# Reading a nanobody interface with UPF0738 protein ABC2521

A phenylalanine sits on a strand of UPF0738 protein ABC2521, from Bacillaceae, with hydrophobic side chains and a run of acidic residues for neighbours. This surface is the target of a 116-residue nanobody, the binder. Every structure and every effect on binding described here is predicted by computation rather than measured.

Target sequence: MKQYKVSAIEVDEEASTVELEEEIDAQLAARLKPGKRVLVDSDQYAFIYILEDEEAFYAIRFEKNVWPALNEAHKLKTSYYVKLNEHTRLALVDMEEELVFLLENIRGNGNYGEAFEQAVNDAF

Starting binder sequence: EVQLVESGGGLVQPGRSLTLSCAASGFIVSENIMGWYRQAPGKQRELVAAIWEDKTKYADSVKGRFTISRDNAKNSIYLQMNSLRPEDTALYYCAAILFMTMTEYWGQGTQVTVSS

Numbering runs sequentially along each chain and follows no antibody scheme. At the start, the binder's CDR2 loop covers that phenylalanine, target F57, and reaches the acidic run from target E52 to E55. Its CDR3 loop lies along target L39 to D43. Each variant makes one swap in the incumbent, the best binder so far, and is compared with it.

## Beside the target's acidic loops

Would one anticipate the T103R variant to bind less well than the starting design?

Prediction: No, one would anticipate far better binding. In CDR3, T103 only grazes target D43, whereas arginine rests against it and forms a salt bridge. Binder I33 also gains contact with target M1. A long, positive side chain seems well matched to the aspartate, and this variant becomes the incumbent.

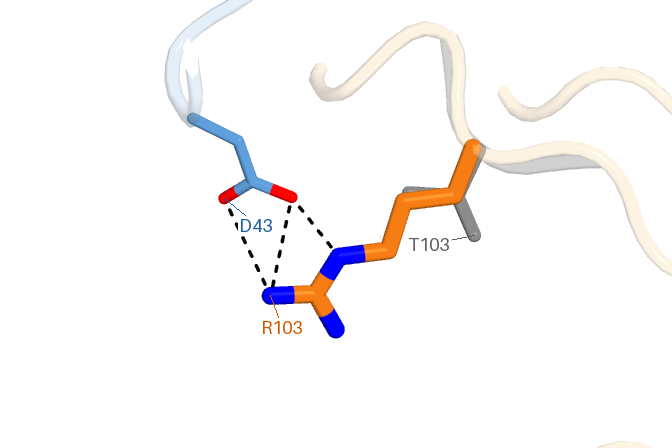
T103R beside target D43, with the old side chain in gray, the new one in orange and the target in blue. These views use one predicted model apiece and draw its polar contacts as dashes; some don't hold up in repeat predictions, and the text doesn't count them.

How does Y58S change affinity for the target?

Prediction: It probably leaves it unchanged. In CDR2, Y58 makes a backbone-to-backbone hydrogen bond with target E54, while serine merely brushes target E54 and E55. Neither the ring nor that bond appears essential. The incumbent keeps Y58.

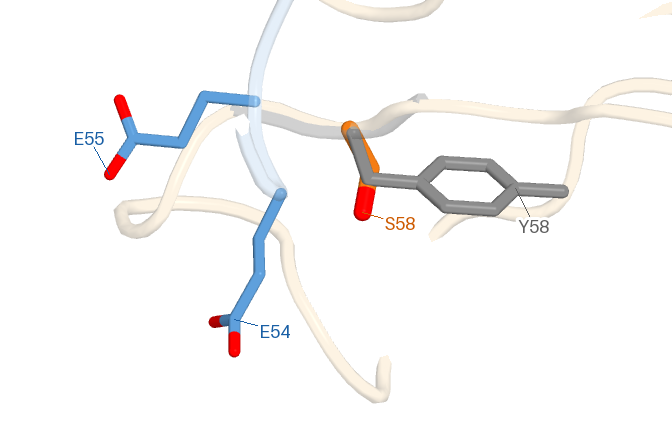
Y58S with target E54 and E55.

How would you characterise the effect of M100E on binding?

Prediction: Very unfavourable. In CDR3, M100 hydrogen-bonds through its backbone to target S42 and leans on target N111 and Y112. The glutamate variant has no reliable modelled placement and is dropped. Target D41 and D43 flank that serine, so charge repulsion is a plausible cause.

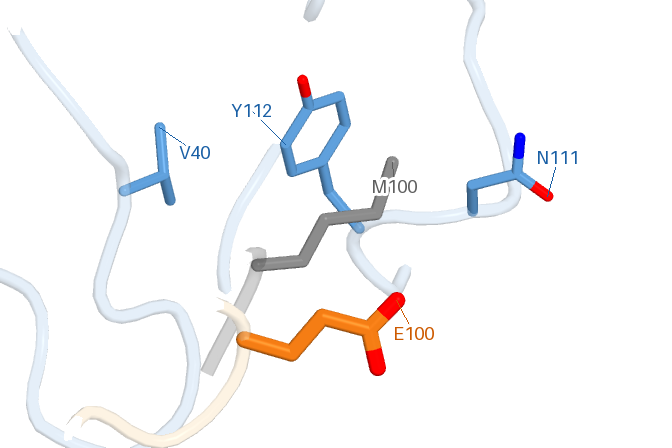
M100E with target V40, N111 and Y112.

Would one expect K57H to weaken binding relative to the incumbent?

Prediction: Yes, much weaker binding is expected. In CDR2, K57 forms a salt bridge with target E52, hydrogen-bonds to the backbone of target D53, and lies against target E54, E55, A56 and F57. With histidine, no dependable complex emerges. Being shorter and mostly uncharged, it probably cannot serve this acidic loop as lysine does, and K57 stays.

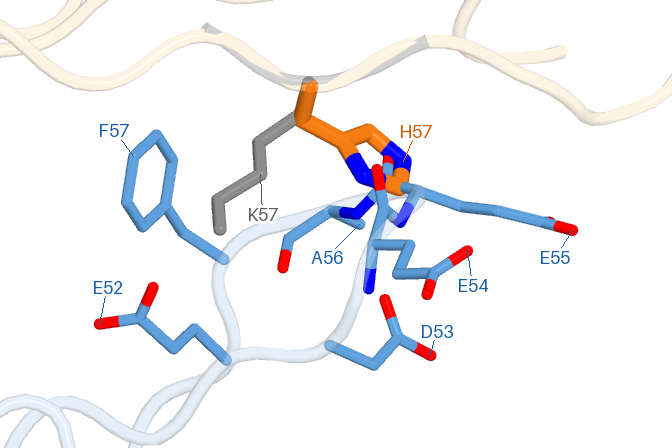
K57H laid onto the earlier design's pose, with target residues E52 through F57.

## Along the target's strands and their flanks

What does F99A do to affinity?

Prediction: It probably raises it. Both phenylalanine and alanine at this CDR3 position touch target L39, but with alanine, binder T101 gains a backbone-to-backbone hydrogen bond with target V40. Removing the bulky ring may let the loop settle against the strand. The new incumbent carries F99A alongside T103R.

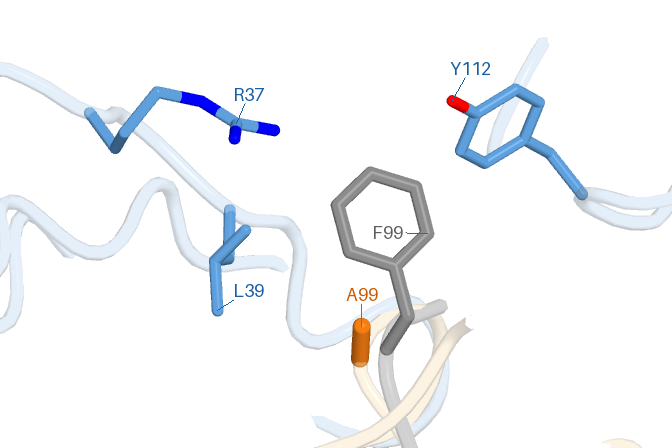
F99A with target R37, L39 and Y112.

How should the effect of R103W be described?

Prediction: Unfavourable, as binding suffers. Tryptophan lies against target D43 and donates a hydrogen bond to it, but arginine's salt bridge is gone. A neutral donor seems an incomplete substitute for a positive charge, so R103 remains.

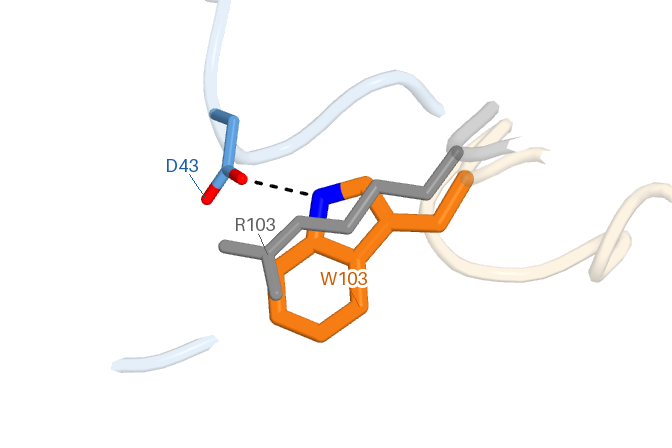
R103W next to target D43.

Should the K57N variant bind less well than the incumbent?

Prediction: Yes, far weaker binding is anticipated. The variant cannot be placed on the target with confidence and is set aside. Asparagine can make hydrogen bonds, but it presumably lacks the reach and charge that let lysine pair with target E52.

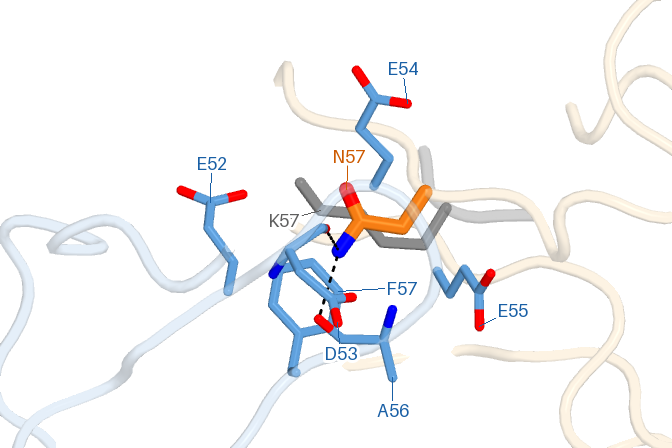
K57N with the target stretch from E52 to F57.

How does M100R alter affinity?

Prediction: It probably stays about the same. Arginine preserves methionine's backbone bonds to target S42 and its contact with target N111 and Y112. Its long hydrocarbon stem may stand in for methionine, while its charge finds no salt bridge. The incumbent retains M100.

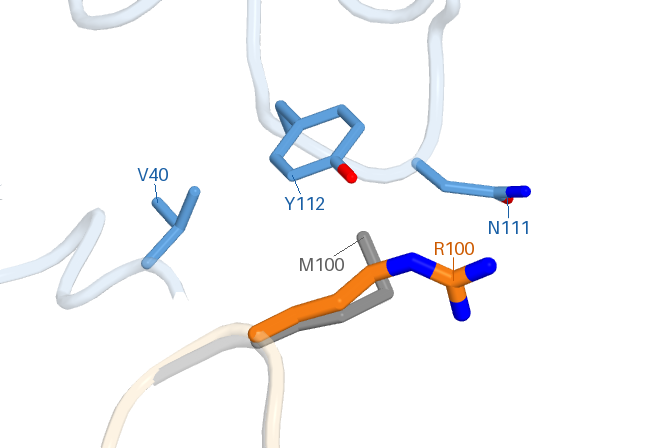
M100R beside target V40, N111 and Y112.

What kind of effect does M100D have on binding?

Prediction: Strongly unfavourable. Where methionine engages target S42, N111 and Y112, aspartate yields no trustworthy arrangement and is not kept. Both acids now fare badly at a position that accepts arginine, which points to negative charge, more than polarity, as the problem.

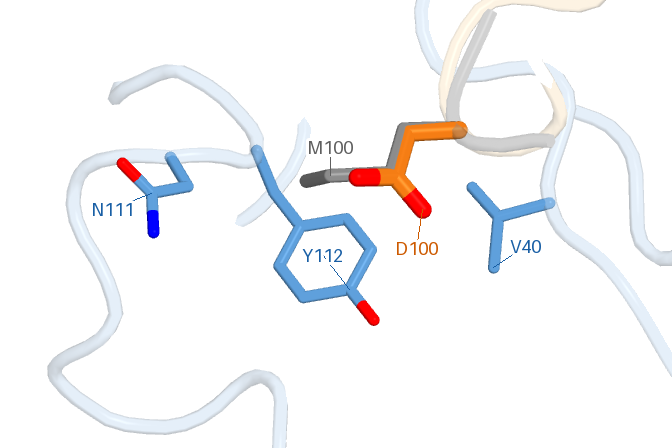
M100D overlaid on the earlier design's pose, with target V40, N111 and Y112.

## CDR2 around target F57

Would one anticipate weaker binding from K57Y?

Prediction: Yes, by a wide margin. Tyrosine offers a ring and a hydroxyl, yet the model finds no convincing way to seat this variant. A rigid, neutral side chain probably fits poorly where flexible lysine meets target E52 and the backbone of target D53. The incumbent stands.

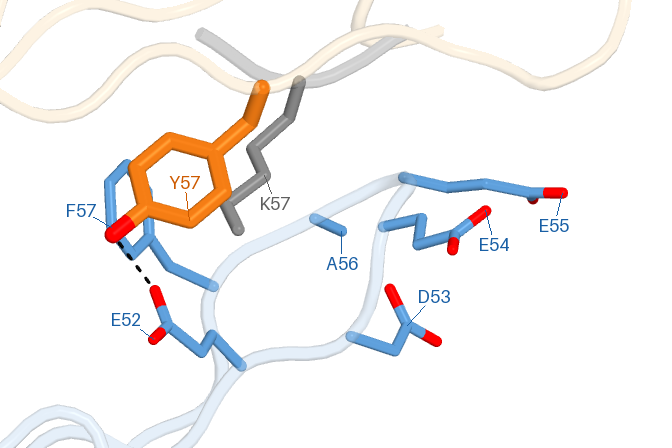
K57Y against target residues E52 through F57.

How does affinity respond to Y58H?

Prediction: It is probably unchanged. Like serine, histidine loses the backbone bond to target E54 and only skims target E54 and E55. Two quite different replacements now suggest that this side chain contributes little, and Y58 stays in place.

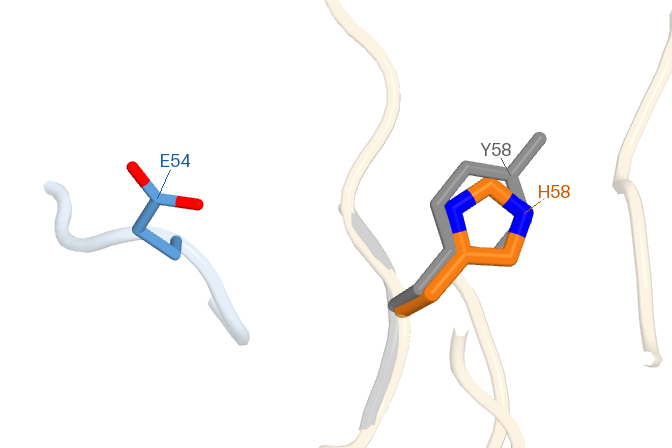
Y58H near target E54.

How would you characterise binding after W52R?

Prediction: It suffers severely. In CDR2, W52 covers target R37, L39, I50 and F57, while the arginine variant has no well-defined bound position and is discarded. The swap would bring a charge onto a largely hydrophobic patch, next to positive target R37, and either feature could explain the loss.

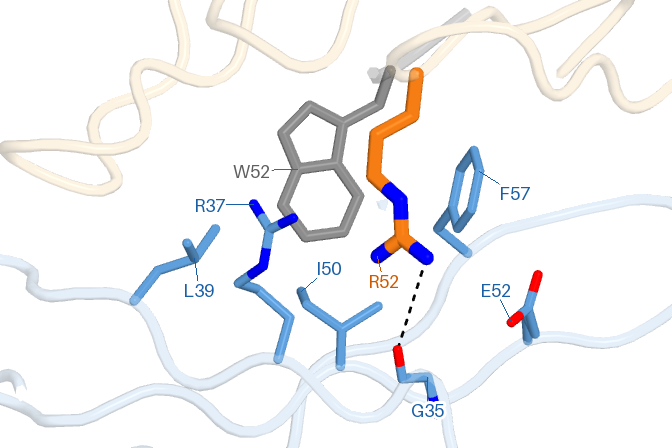
W52R with target G35, R37, L39, I50, E52 and F57.

Would one expect the W52F variant to bind less well than the incumbent?

Prediction: No, better binding is expected. Phenylalanine keeps the contacts with target R37, L39 and F57, though it gives up target I50. The smaller ring may fit more comfortably, but the contacts alone do not explain the gain. W52F joins F99A and T103R in the incumbent.

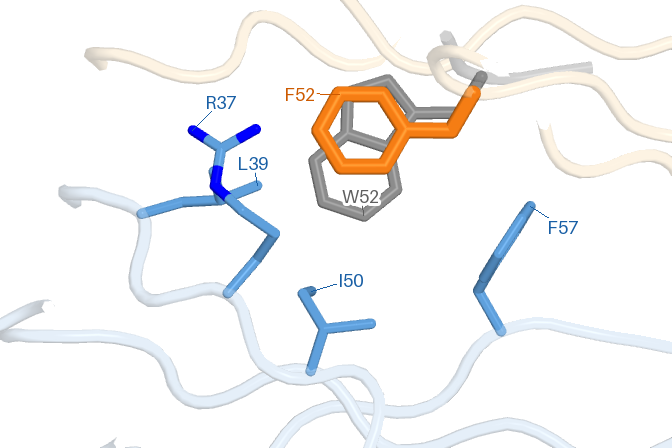
W52F with target R37, L39, I50 and F57.

## The binder's CDR3 and CDR2 contacts

How does R103T change affinity for the target?

Prediction: It probably lowers it sharply. Restoring the starting threonine removes the charge that pairs with target D43, and the complex can no longer be modelled with confidence. The salt bridge appears to matter even with binder A99 and F52 present, so R103 is retained.

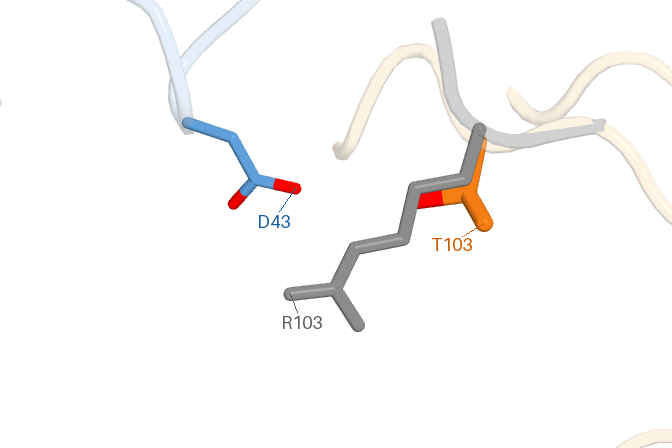
R103T laid onto the earlier design's pose, beside target D43.

How is the effect of M100I best described?

Prediction: Neutral, with binding essentially unaltered. Isoleucine makes the same backbone bonds to target S42 and also rests on target N111 and Y112. Since those bonds use the binder's main chain, there seems to be room for several side-chain shapes. M100 stays.

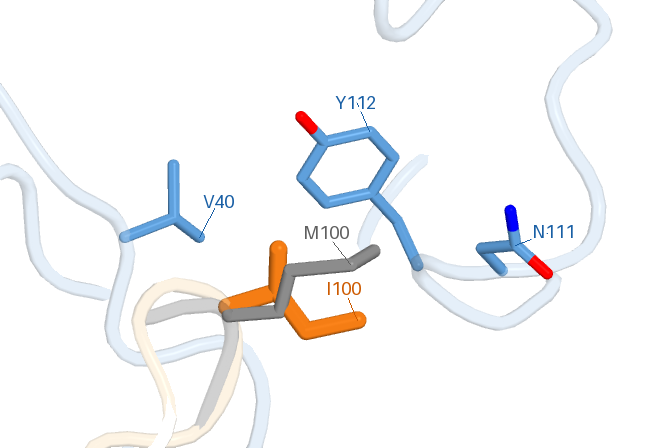
M100I near target V40, N111 and Y112.

Should one anticipate a loss of binding with A99S?

Prediction: No, comparable binding is anticipated. In the incumbent, A99 touches target L39 and shares a backbone hydrogen bond with target V40, and serine does both. The added hydroxyl is apparently small enough to fit but brings no clear benefit, so alanine is kept.

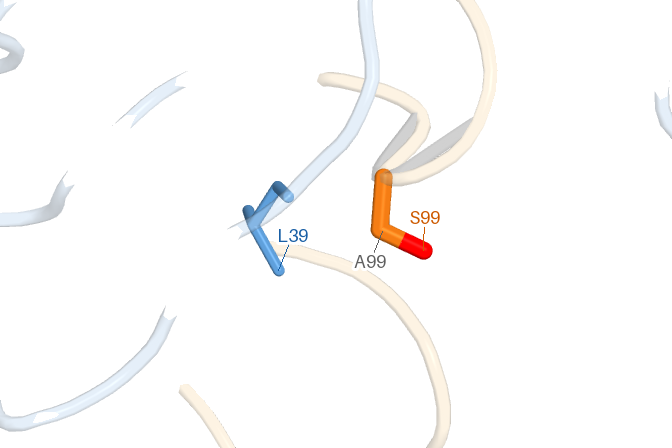
A99S beside target L39.

What happens to affinity with K57L?

Prediction: It probably falls. Leucine still lies against target E54, E55, A56 and F57, but loses the salt bridge to target E52 and the bond to target D53's backbone. Binder I33, E53 and M102 gain contact with target F57, R37 and L39 respectively, apparently without making up the difference. K57 stays, and the contacts leave open why leucine costs less than the other replacements.

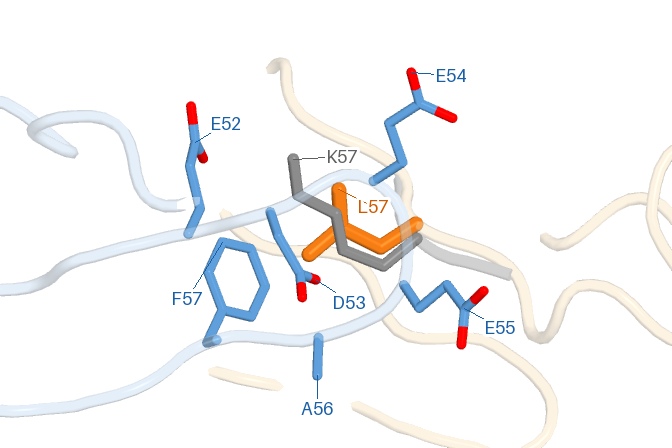
K57L with target residues E52 through F57.

How would you describe the effect of E104T?

Prediction: Neutral, as binding is about the same. In CDR3, E104 scarcely reaches target M1, and threonine has no lasting contact. Binder E53 and M102 pick up packing against target R37 and L39 respectively, to no evident advantage. The position looks peripheral, and the swap is not adopted.

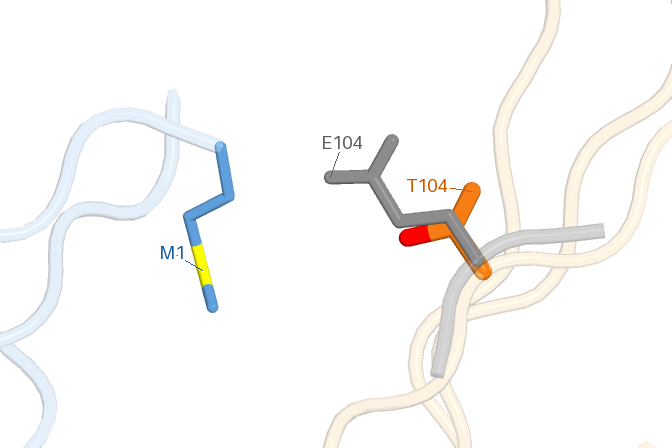
E104T near target M1.

Would one anticipate the M102N variant to bind less well than the incumbent?

Prediction: No, similar binding is anticipated. In CDR3, M102 sits against target D41 and I48. Asparagine keeps both contacts and adds hydrogen bonds to target Q3 and D41, plus a backbone bond with target V40. The cost of stripping water from these polar groups may cancel the benefit, and the incumbent keeps M102.

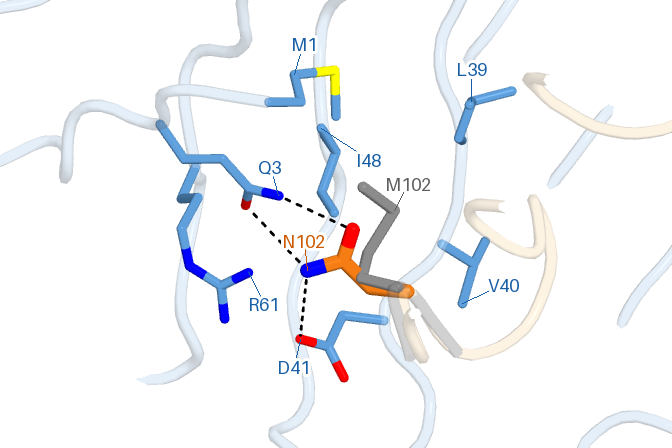
M102N among target residues including Q3, V40, D41 and I48.

## The whole interface

The best design overall combines T103R, F99A and W52F. It is predicted to bind far better than the starting design, and its interface is modelled with confidence.

Final binder sequence: EVQLVESGGGLVQPGRSLTLSCAASGFIVSENIMGWYRQAPGKQRELVAAIFEDKTKYADSVKGRFTISRDNAKNSIYLQMNSLRPEDTALYYCAAILAMTMREYWGQGTQVTVSS

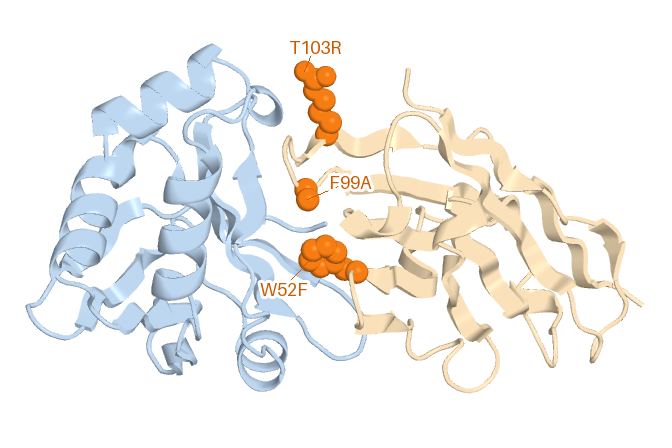
The whole final complex, with the target in pale blue, the binder in pale orange and the side chains that differ from the start as orange spheres.

The predictions favour a binder that meets this acidic surface with two long, positive side chains: K57 for target E52 and its adjoining loop, and R103 for target D43. Every replacement tried for either lowers predicted binding, even when it preserves packing or offers a hydrogen bond.

For the patch formed by target R37, L39 and F57, they favour an aromatic ring at binder position 52, with phenylalanine ahead of tryptophan. At binder position 99 they favour a small residue, alanine or serine, which seems to help the CDR3 backbone pair with target V40. Binder position 100 accepts methionine, isoleucine or arginine, each bonding through its backbone to target S42 and resting on target N111 and Y112.

Binder positions 58, 102 and 104 tolerate the swaps tried without a predicted gain, even where hydrogen bonds are added. What the predictions advise against in the binder is an acid at position 100, arginine at 52, a bulky ring at 99, and giving up the positive charge at 57 or 103.